# Reading mutations in a minibinder against a deaminase immunity protein

A methionine lies among aromatic side chains on a sheet of our target, the double-stranded DNA deaminase immunity protein of Burkholderia cenocepacia. A 67-residue minibinder covers this site with its first and third helices.

Target: MYADDFDGEIEIDEVDSLVEFLSRRPAFDANNFVLTFEESGFPQLNIFAKNDIAVVYYMDIGENFVSKGNSASGGTEKFYENKLGGEVDLSKDCVVSKEQMIEAAKQFFATKQRPEQLTWSEL

Starting binder: NRFPLPEVTPGGPRDSLAMVRALSDDDADEFIQELFDNIPEGVDKVFVRAVVRTLRKFLAKRKARNQ

The two are predicted to dock like this:
């Protein structure tokens, strides 16, 4: 599986390596992960991580989704697109825990399909 | 703009990827830049930027194989 973050792309062939990679926070206590099996880059998980929270996008040709969290409090949470910053404000309604993000990534690694362990909003 | 820009939702990544696959390396670079420069109002900009970065990475890998 191709796995990209703030520091570049690696190839991951084992779930333990995936979990270790997803723990990386190179800048701003944050990262942006891109996980895909295809050189085209689709389907992919695109993951914004900061501290113990994340927002997960599932992006495929024709169907695109963002994670749906358990909170309905409104407002935004700040994430980063790259090592130099690239600040983005994402709805708190999309925020999931780091643990939920890791389980979703493991399910994508195992099935190559949209993880069912998250609730999703269609884009 | 030099290229017809596909809608980024629904079906946007399909049409954008198809365009990049059909274009030369230089024209694909220009098309991707036009996508980035012309994000419509009311579209998830984070999603569109993720599409653009994905297409740039795909094109970079294609260019590397042609060296």

Every structure and binding effect here is a computational prediction, not a measurement. Each mutant is made from, and compared with, the incumbent, the best design so far. Residues belong to the binder unless marked as the target's.

## Gly11 to Ser, Arg14 to Trp, Asp44 to Trp

Q: Gly11 grazes target Gly62, Arg14 rests on target Ile61, and Asp44 hydrogen-bonds to target Tyr57. Does this mutant gain or lose predicted affinity?

A: It loses heavily. Trp14 still meets target Ile61, but Trp44 trades target Tyr57 for Leu123. Its bulk may unseat nearby Val46, which leaves target Val88 and Leu90.

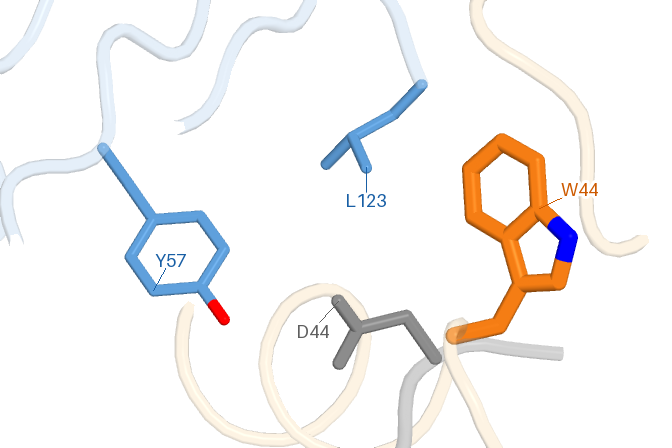
Asp44 (gray) to Trp (orange), with target Tyr57 and Leu123 (blue). Here and below, any dashes link polar atoms that lie close in one sampled model; the text counts only contacts that most of the models share.

## Arg21 to Leu, Phe36 to Tyr, Arg49 to Lys

Q: Arg21 brushes target Ser40, Phe36 has no steady contact, and Arg49 salt-bridges target Glu81. Does modelled binding improve or worsen?

A: Neither; it looks neutral. Lys49 keeps the bridge, suggesting that either positive side chain can serve, while Leu21 and Tyr36 stay off the target.

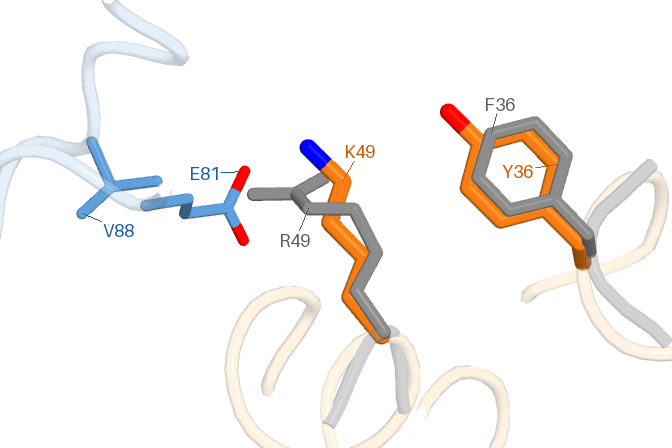
Arg49 to Lys and Phe36 to Tyr, with target Glu81 and Val88.

## Gly11 to Asn, Arg53 to Asn, Lys61 to Phe

Q: Gly11 skims target Gly62, while Arg53 and Lys61 pair with target Glu81 and Glu9, respectively. Which way does predicted binding move?

A: Downward. Asn11 hydrogen-bonds to target Asn64 and the backbone of target Leu123, but losing the salt bridges probably outweighs this.

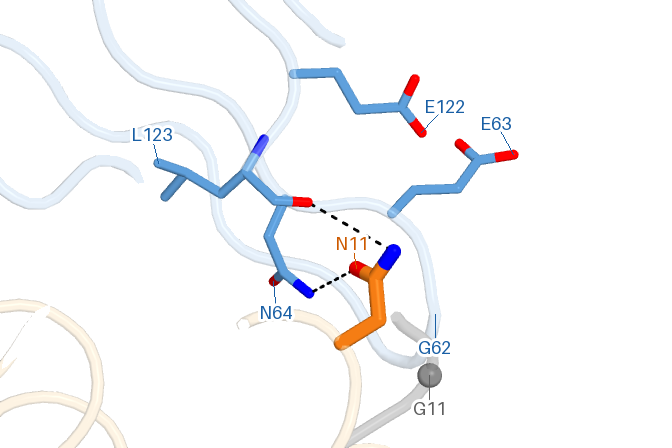
Gly11 to Asn near target Gly62, Asn64 and Leu123, with the old binder laid onto the new pose.

## Arg49 to Lys, Thr54 to Ser, Lys61 to Arg

Q: Arg49 and Lys61 bridge to target Glu81 and Glu9; Thr54 touches target Gly41 and Phe42 and hydrogen-bonds to target Gln44. Is predicted affinity left intact?

A: No, it drops. Those polar links survive, but Ser54 loses the packing, the pose shifts, and Asp44 leaves target Tyr57. Conservative mutations may together be enough to reseat the binder.

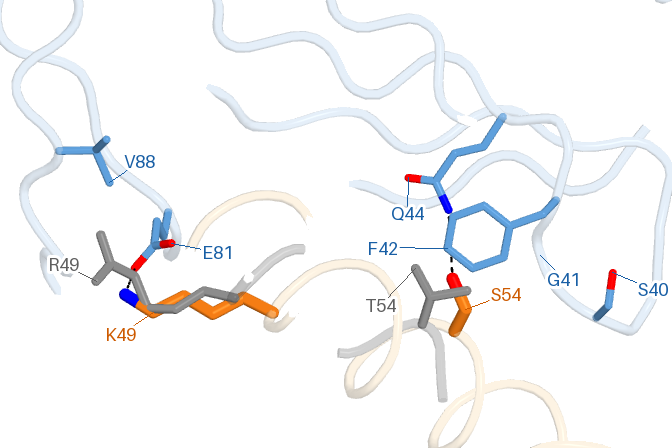
Thr54 to Ser and Arg49 to Lys, with target Phe42, Gln44 and Glu81.

## Leu17 to Met, Thr54 to Phe, Lys57 to Tyr

Q: Leu17 touches target Ser40, Thr54 bonds to target Gln44, and Lys57 bridges target Asp4 and Glu9. Is the mutant predicted to be stickier?

A: No, far less sticky. Phe54 and Tyr57 reach target Tyr2 in a shifted pose, but that hydrogen bond and those bridges vanish. The rings probably crowd the helix out of place.

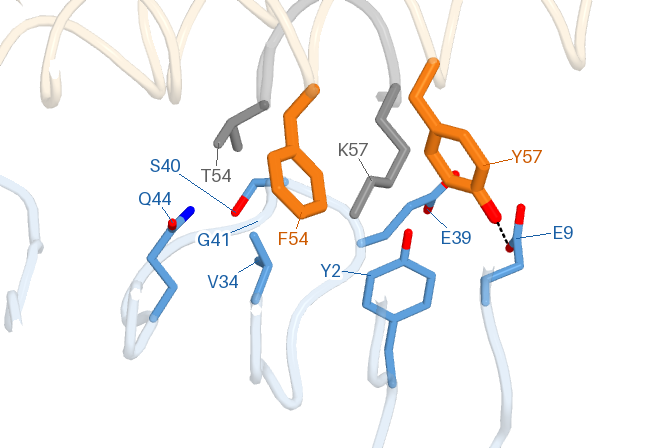
Thr54 to Phe and Lys57 to Tyr, with target Tyr2, Glu9 and Gln44.

## Arg2 to Lys, Pro13 to Val, Asp26 to Glu

Q: Of these, only Pro13 steadily meets the target, at its Phe42. Is predicted affinity gained or lost?

A: Neither; it is about unchanged. Val13 adds target Ile61, apparently too little to matter here, and the other mutations make no lasting contact.

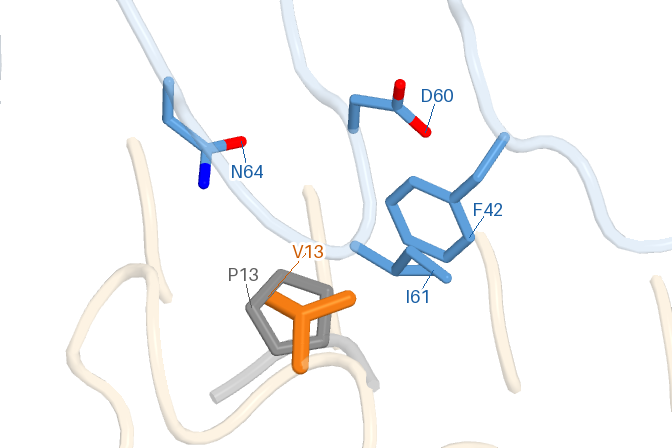
Pro13 to Val, with target Phe42 and Ile61.

## Gly11 to Leu, Pro13 to His, Arg53 to Lys

Q: Gly11 grazes target Gly62, Pro13 leans on target Phe42, and Arg53 pairs with target Glu81. Do these mutations improve or worsen computed binding?

A: They worsen it. His13 hydrogen-bonds to target Asn64, while Lys53 switches to target Asp4, which Lys57 loses. The lysines may compete for the same acid.

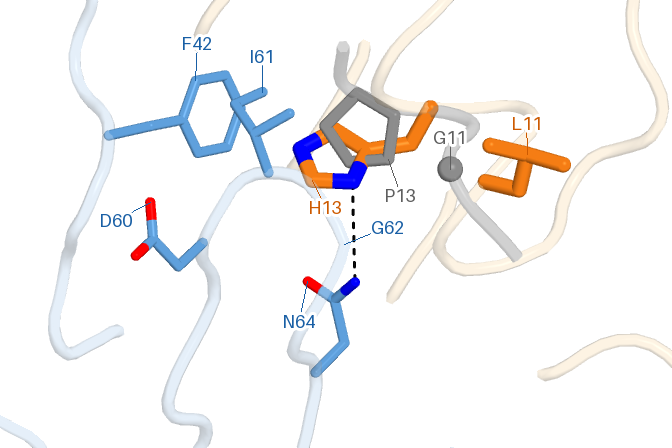
Pro13 to His and Gly11 to Leu, with target Phe42, Gly62 and Asn64.

## Pro13 to Val, Lys45 to Glu, Ala50 to Pro

Q: Pro13 touches target Phe42, Lys45 has no regular partner, and Ala50 sits on target Met59. Where does predicted binding go?

A: Sharply downward, and the binder cannot be placed reliably. Proline lacks the amide hydrogen a helix needs, so Pro50 plausibly disrupts the third helix.

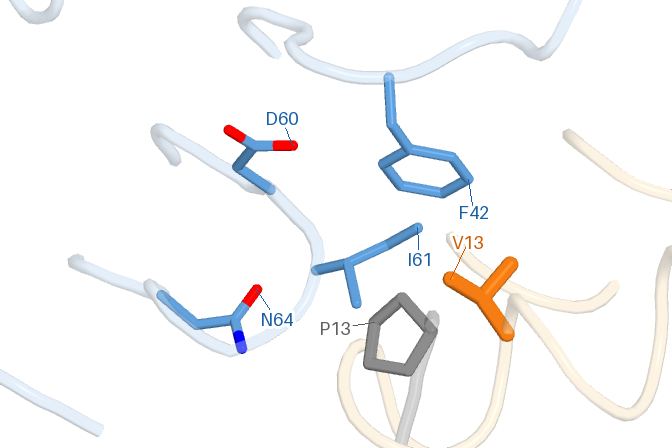
Pro13 to Val, with target Phe42, Asp60, Ile61 and Asn64.

## Thr9 to Gly, Gly11 to Ser, Arg49 to Lys

Q: Thr9 makes no stable contact, Gly11 brushes target Gly62, and Arg49 bridges to target Glu81. Does modelled affinity hold?

A: No, it probably drops. Lys49 keeps its bridge, but Arg53 exchanges its own for hydrogen bonds. Gly9 might loosen the loop; the contacts offer no clear cause.

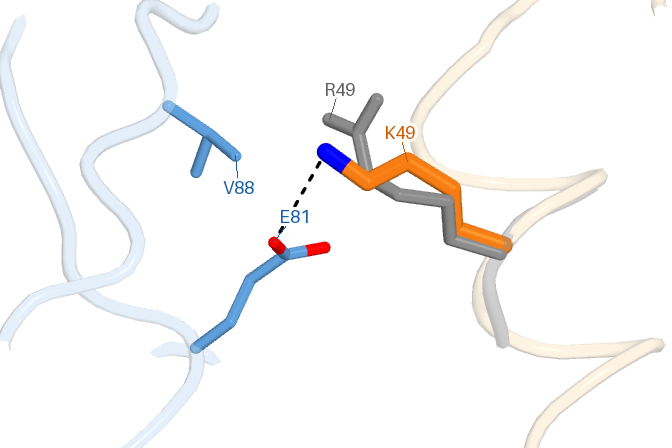
Arg49 to Lys, with target Glu81 and Val88.

## Arg49 to Lys, Thr54 to Ser, Ala60 to Glu

Q: Arg49 pairs with target Glu81; Thr54 meets target Gly41, Phe42 and Gln44; Ala60 has no steady partner. Is the modelled binder stickier?

A: No, about equally sticky. Lys49 retains the bridge and Ser54 retains target Phe42 and Gln44, suggesting that a small hydroxyl side chain can suffice.

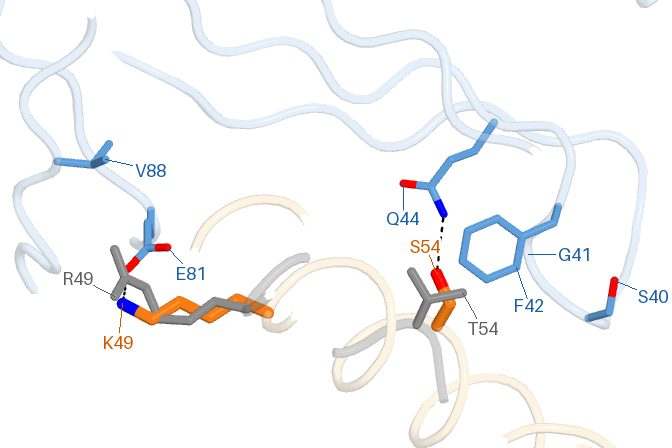
Thr54 to Ser and Arg49 to Lys, with target Phe42, Gln44 and Glu81.

## Gly11 to Met, Lys57 to Tyr, Arg65 to Tyr

Q: Gly11 skims target Gly62, Lys57 bridges target Asp4 and Glu9, and Arg65 pairs with target Glu39. Does the mutant gain or lose computed affinity?

A: It loses a great deal. Binder Tyr57 hydrogen-bonds to target Glu9, but Met11 and Tyr65 find no steady partner. Shedding both positive charges beside these acids is probably costly.

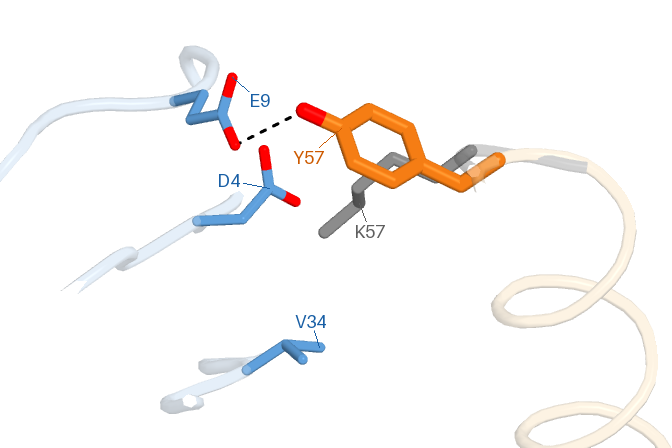
Lys57 to Tyr, with target Asp4, Glu9 and Val34.

## Val46 to Ala, Arg49 to Lys, Lys57 to His

Q: Val46 nestles among target Phe48, Tyr57, Val88 and Leu90; Arg49 bridges to target Glu81, and Lys57 to target Asp4 and Glu9. Does predicted binding improve or worsen?

A: It improves slightly, making this mutant the incumbent. Ala46 keeps only target Phe48, Lys49 keeps its bridge, and His57 hydrogen-bonds to target Glu9. These sparser contacts do not explain the gain.

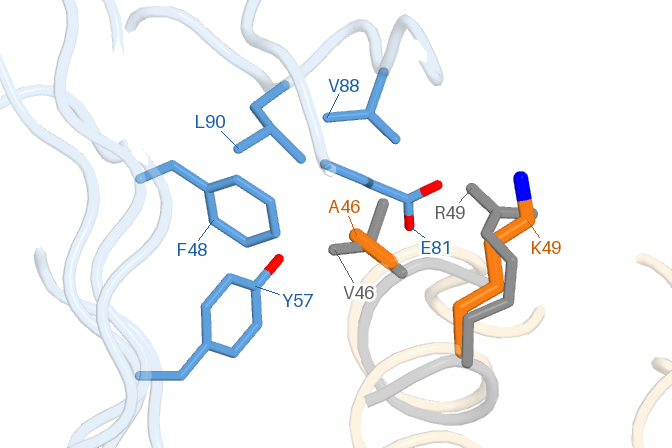
Val46 to Ala and Arg49 to Lys, with target Phe48, Tyr57 and Glu81.

## Pro13 to Val, Ala46 to Val, Lys49 to Arg

Q: Pro13 touches target Phe42, Ala46 target Phe48, and Lys49 target Glu81. Which direction does computed binding take?

A: Far downward. Val46 regains target Tyr57 and Leu90 and Arg49 keeps the bridge, but Asp44 leaves target Tyr57 and Leu17 leaves target Ser40. The contacts hardly account for so large a fall.

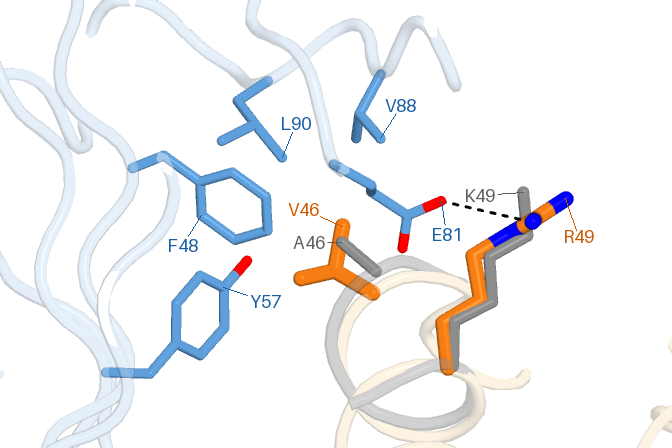
Ala46 to Val and Lys49 to Arg, with target Tyr57, Glu81 and Leu90.

## Pro10 to Ser, Gly11 to Ser, Ala50 to Leu

Q: Pro10 rests on target Leu123, Gly11 grazes target Ile61, and Ala50 sits on target Met59. Does predicted affinity stay as it was?

A: No, it rises slightly, and all three mutations carry forward. Leu50 spans target Asn46, Phe48, Tyr57 and Met59. The serines make little contact, so better filling of this largely hydrophobic patch is the likeliest reason.

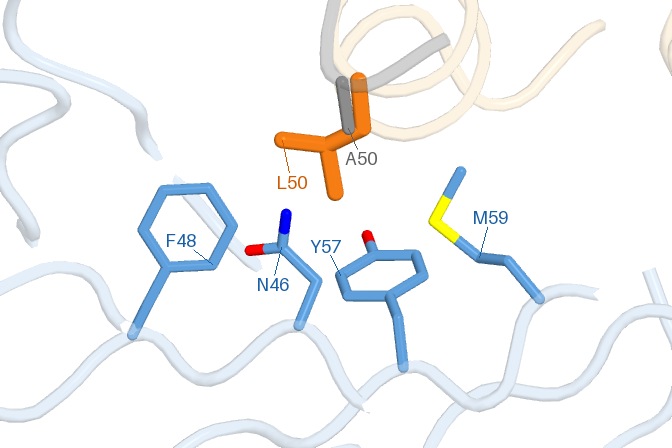
Ala50 to Leu, with target Asn46, Phe48, Tyr57 and Met59.

## Pro13 to Val, Ala46 to Val, His57 to Lys

Q: Pro13 now meets target Phe42 and Ile61; Ala46 only brushes target Tyr57, Val88 and Leu90, and His57 target Glu9. Should we expect a stickier binder?

A: No, it is predicted to be about equally sticky. Val46 refills its pocket and Lys57 restores its bridges, but Arg14 loses a backbone hydrogen bond to target Ile61. Gains and losses may cancel.

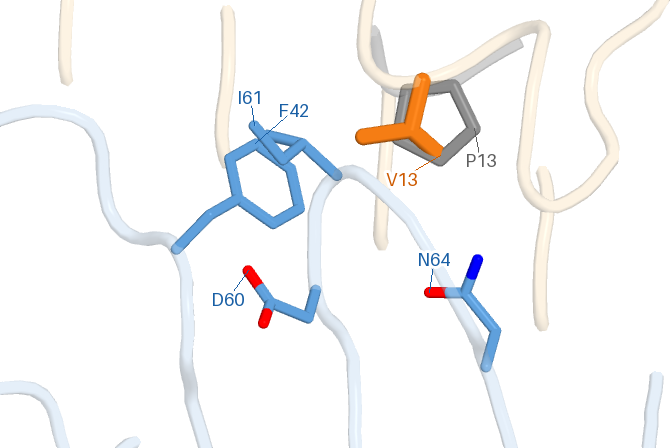
Pro13 to Val, with target Phe42 and Ile61.

## Leu50 to Tyr, Arg53 to Leu, Phe58 to Leu

Q: Leu50 covers the patch around target Met59, Arg53 hydrogen-bonds to target Asn32, and Phe58 lies against target Glu39 and Ser40. Is modelled affinity gained or lost?

A: Much is lost, and no trustworthy pose emerges. Tyr50 may be too bulky, and the Leu53 side chain cannot hydrogen-bond, but the causes cannot be separated.

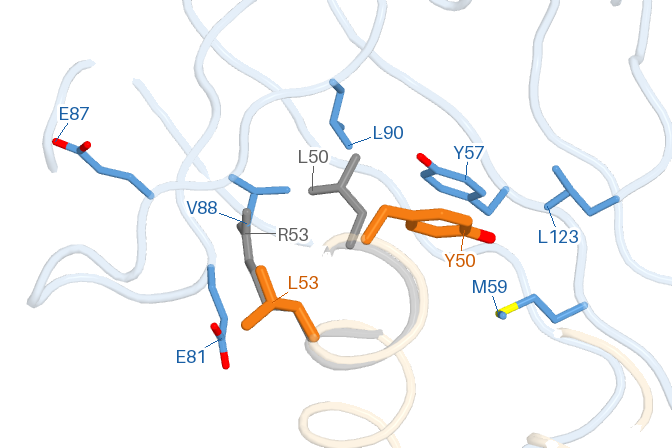
Leu50 to Tyr and Arg53 to Leu near target Tyr57, Met59 and Glu81, with the old binder laid onto the new pose.

## Gly12 to Tyr, Pro13 to Val, Ala46 to Val

Q: Gly12 has no steady contact, Pro13 meets target Phe42 and Ile61, and Ala46 skims target Tyr57, Val88 and Leu90. Do these mutations improve or worsen predicted binding?

A: They improve it, giving a new incumbent. Val13 adds target Asp60, and Val46 settles against target Phe48, Tyr57, Val88 and Leu90. Tyr12 makes no lasting contact. The same valines brought no gain in earlier mutants, so any benefit probably depends on the surrounding sequence.

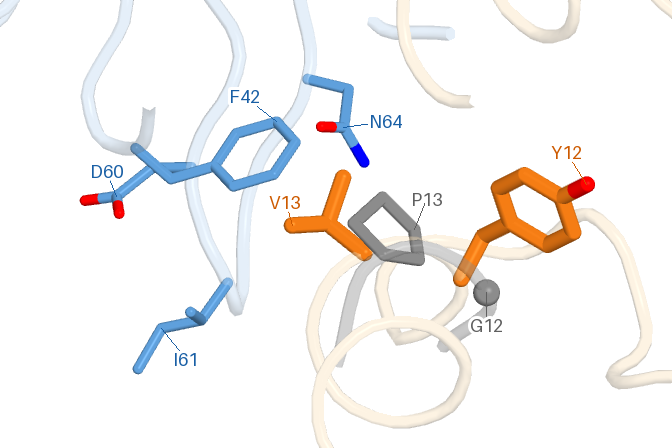
Pro13 to Val and Gly12 to Tyr, with target Phe42, Asp60 and Ile61.

## What this target wants

This last incumbent is the best overall, predicted to bind far better than the start. It carries Ser10, Ser11, Tyr12, Val13, Lys49, Leu50 and His57, with Val46 restored.

Final binder: NRFPLPEVTSSYVRDSLAMVRALSDDDADEFIQELFDNIPEGVDKVFVKLVVRTLRHFLAKRKARNQ

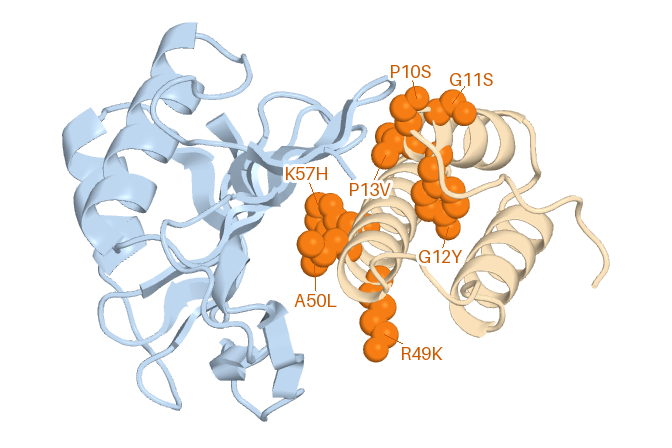
The final complex, with the target pale blue, the binder pale orange, and side chains that differ from the start as orange spheres.

The predictions favor a hydrophobic core of Val46, Phe47 and Leu50 over target Phe48, Tyr57 and Met59, with Asp44 hydrogen-bonding to that tyrosine. Alongside it, Val13, Arg14, Leu17 and Phe58 cover the target's loops, and position 54 suits a small hydroxyl side chain facing target Gln44.

At the rim, they favor Arg53 near target Asn32, and positive side chains at 61 and 65 for target Glu9 and Glu39. Binder position 57 accepts lysine or histidine.

They disfavor proline at 50, large aromatics at binder positions 44, 50, 54 and 57, and stripping several positive charges from the rim. Because the mutations came in groups, each of these preferences remains an inference.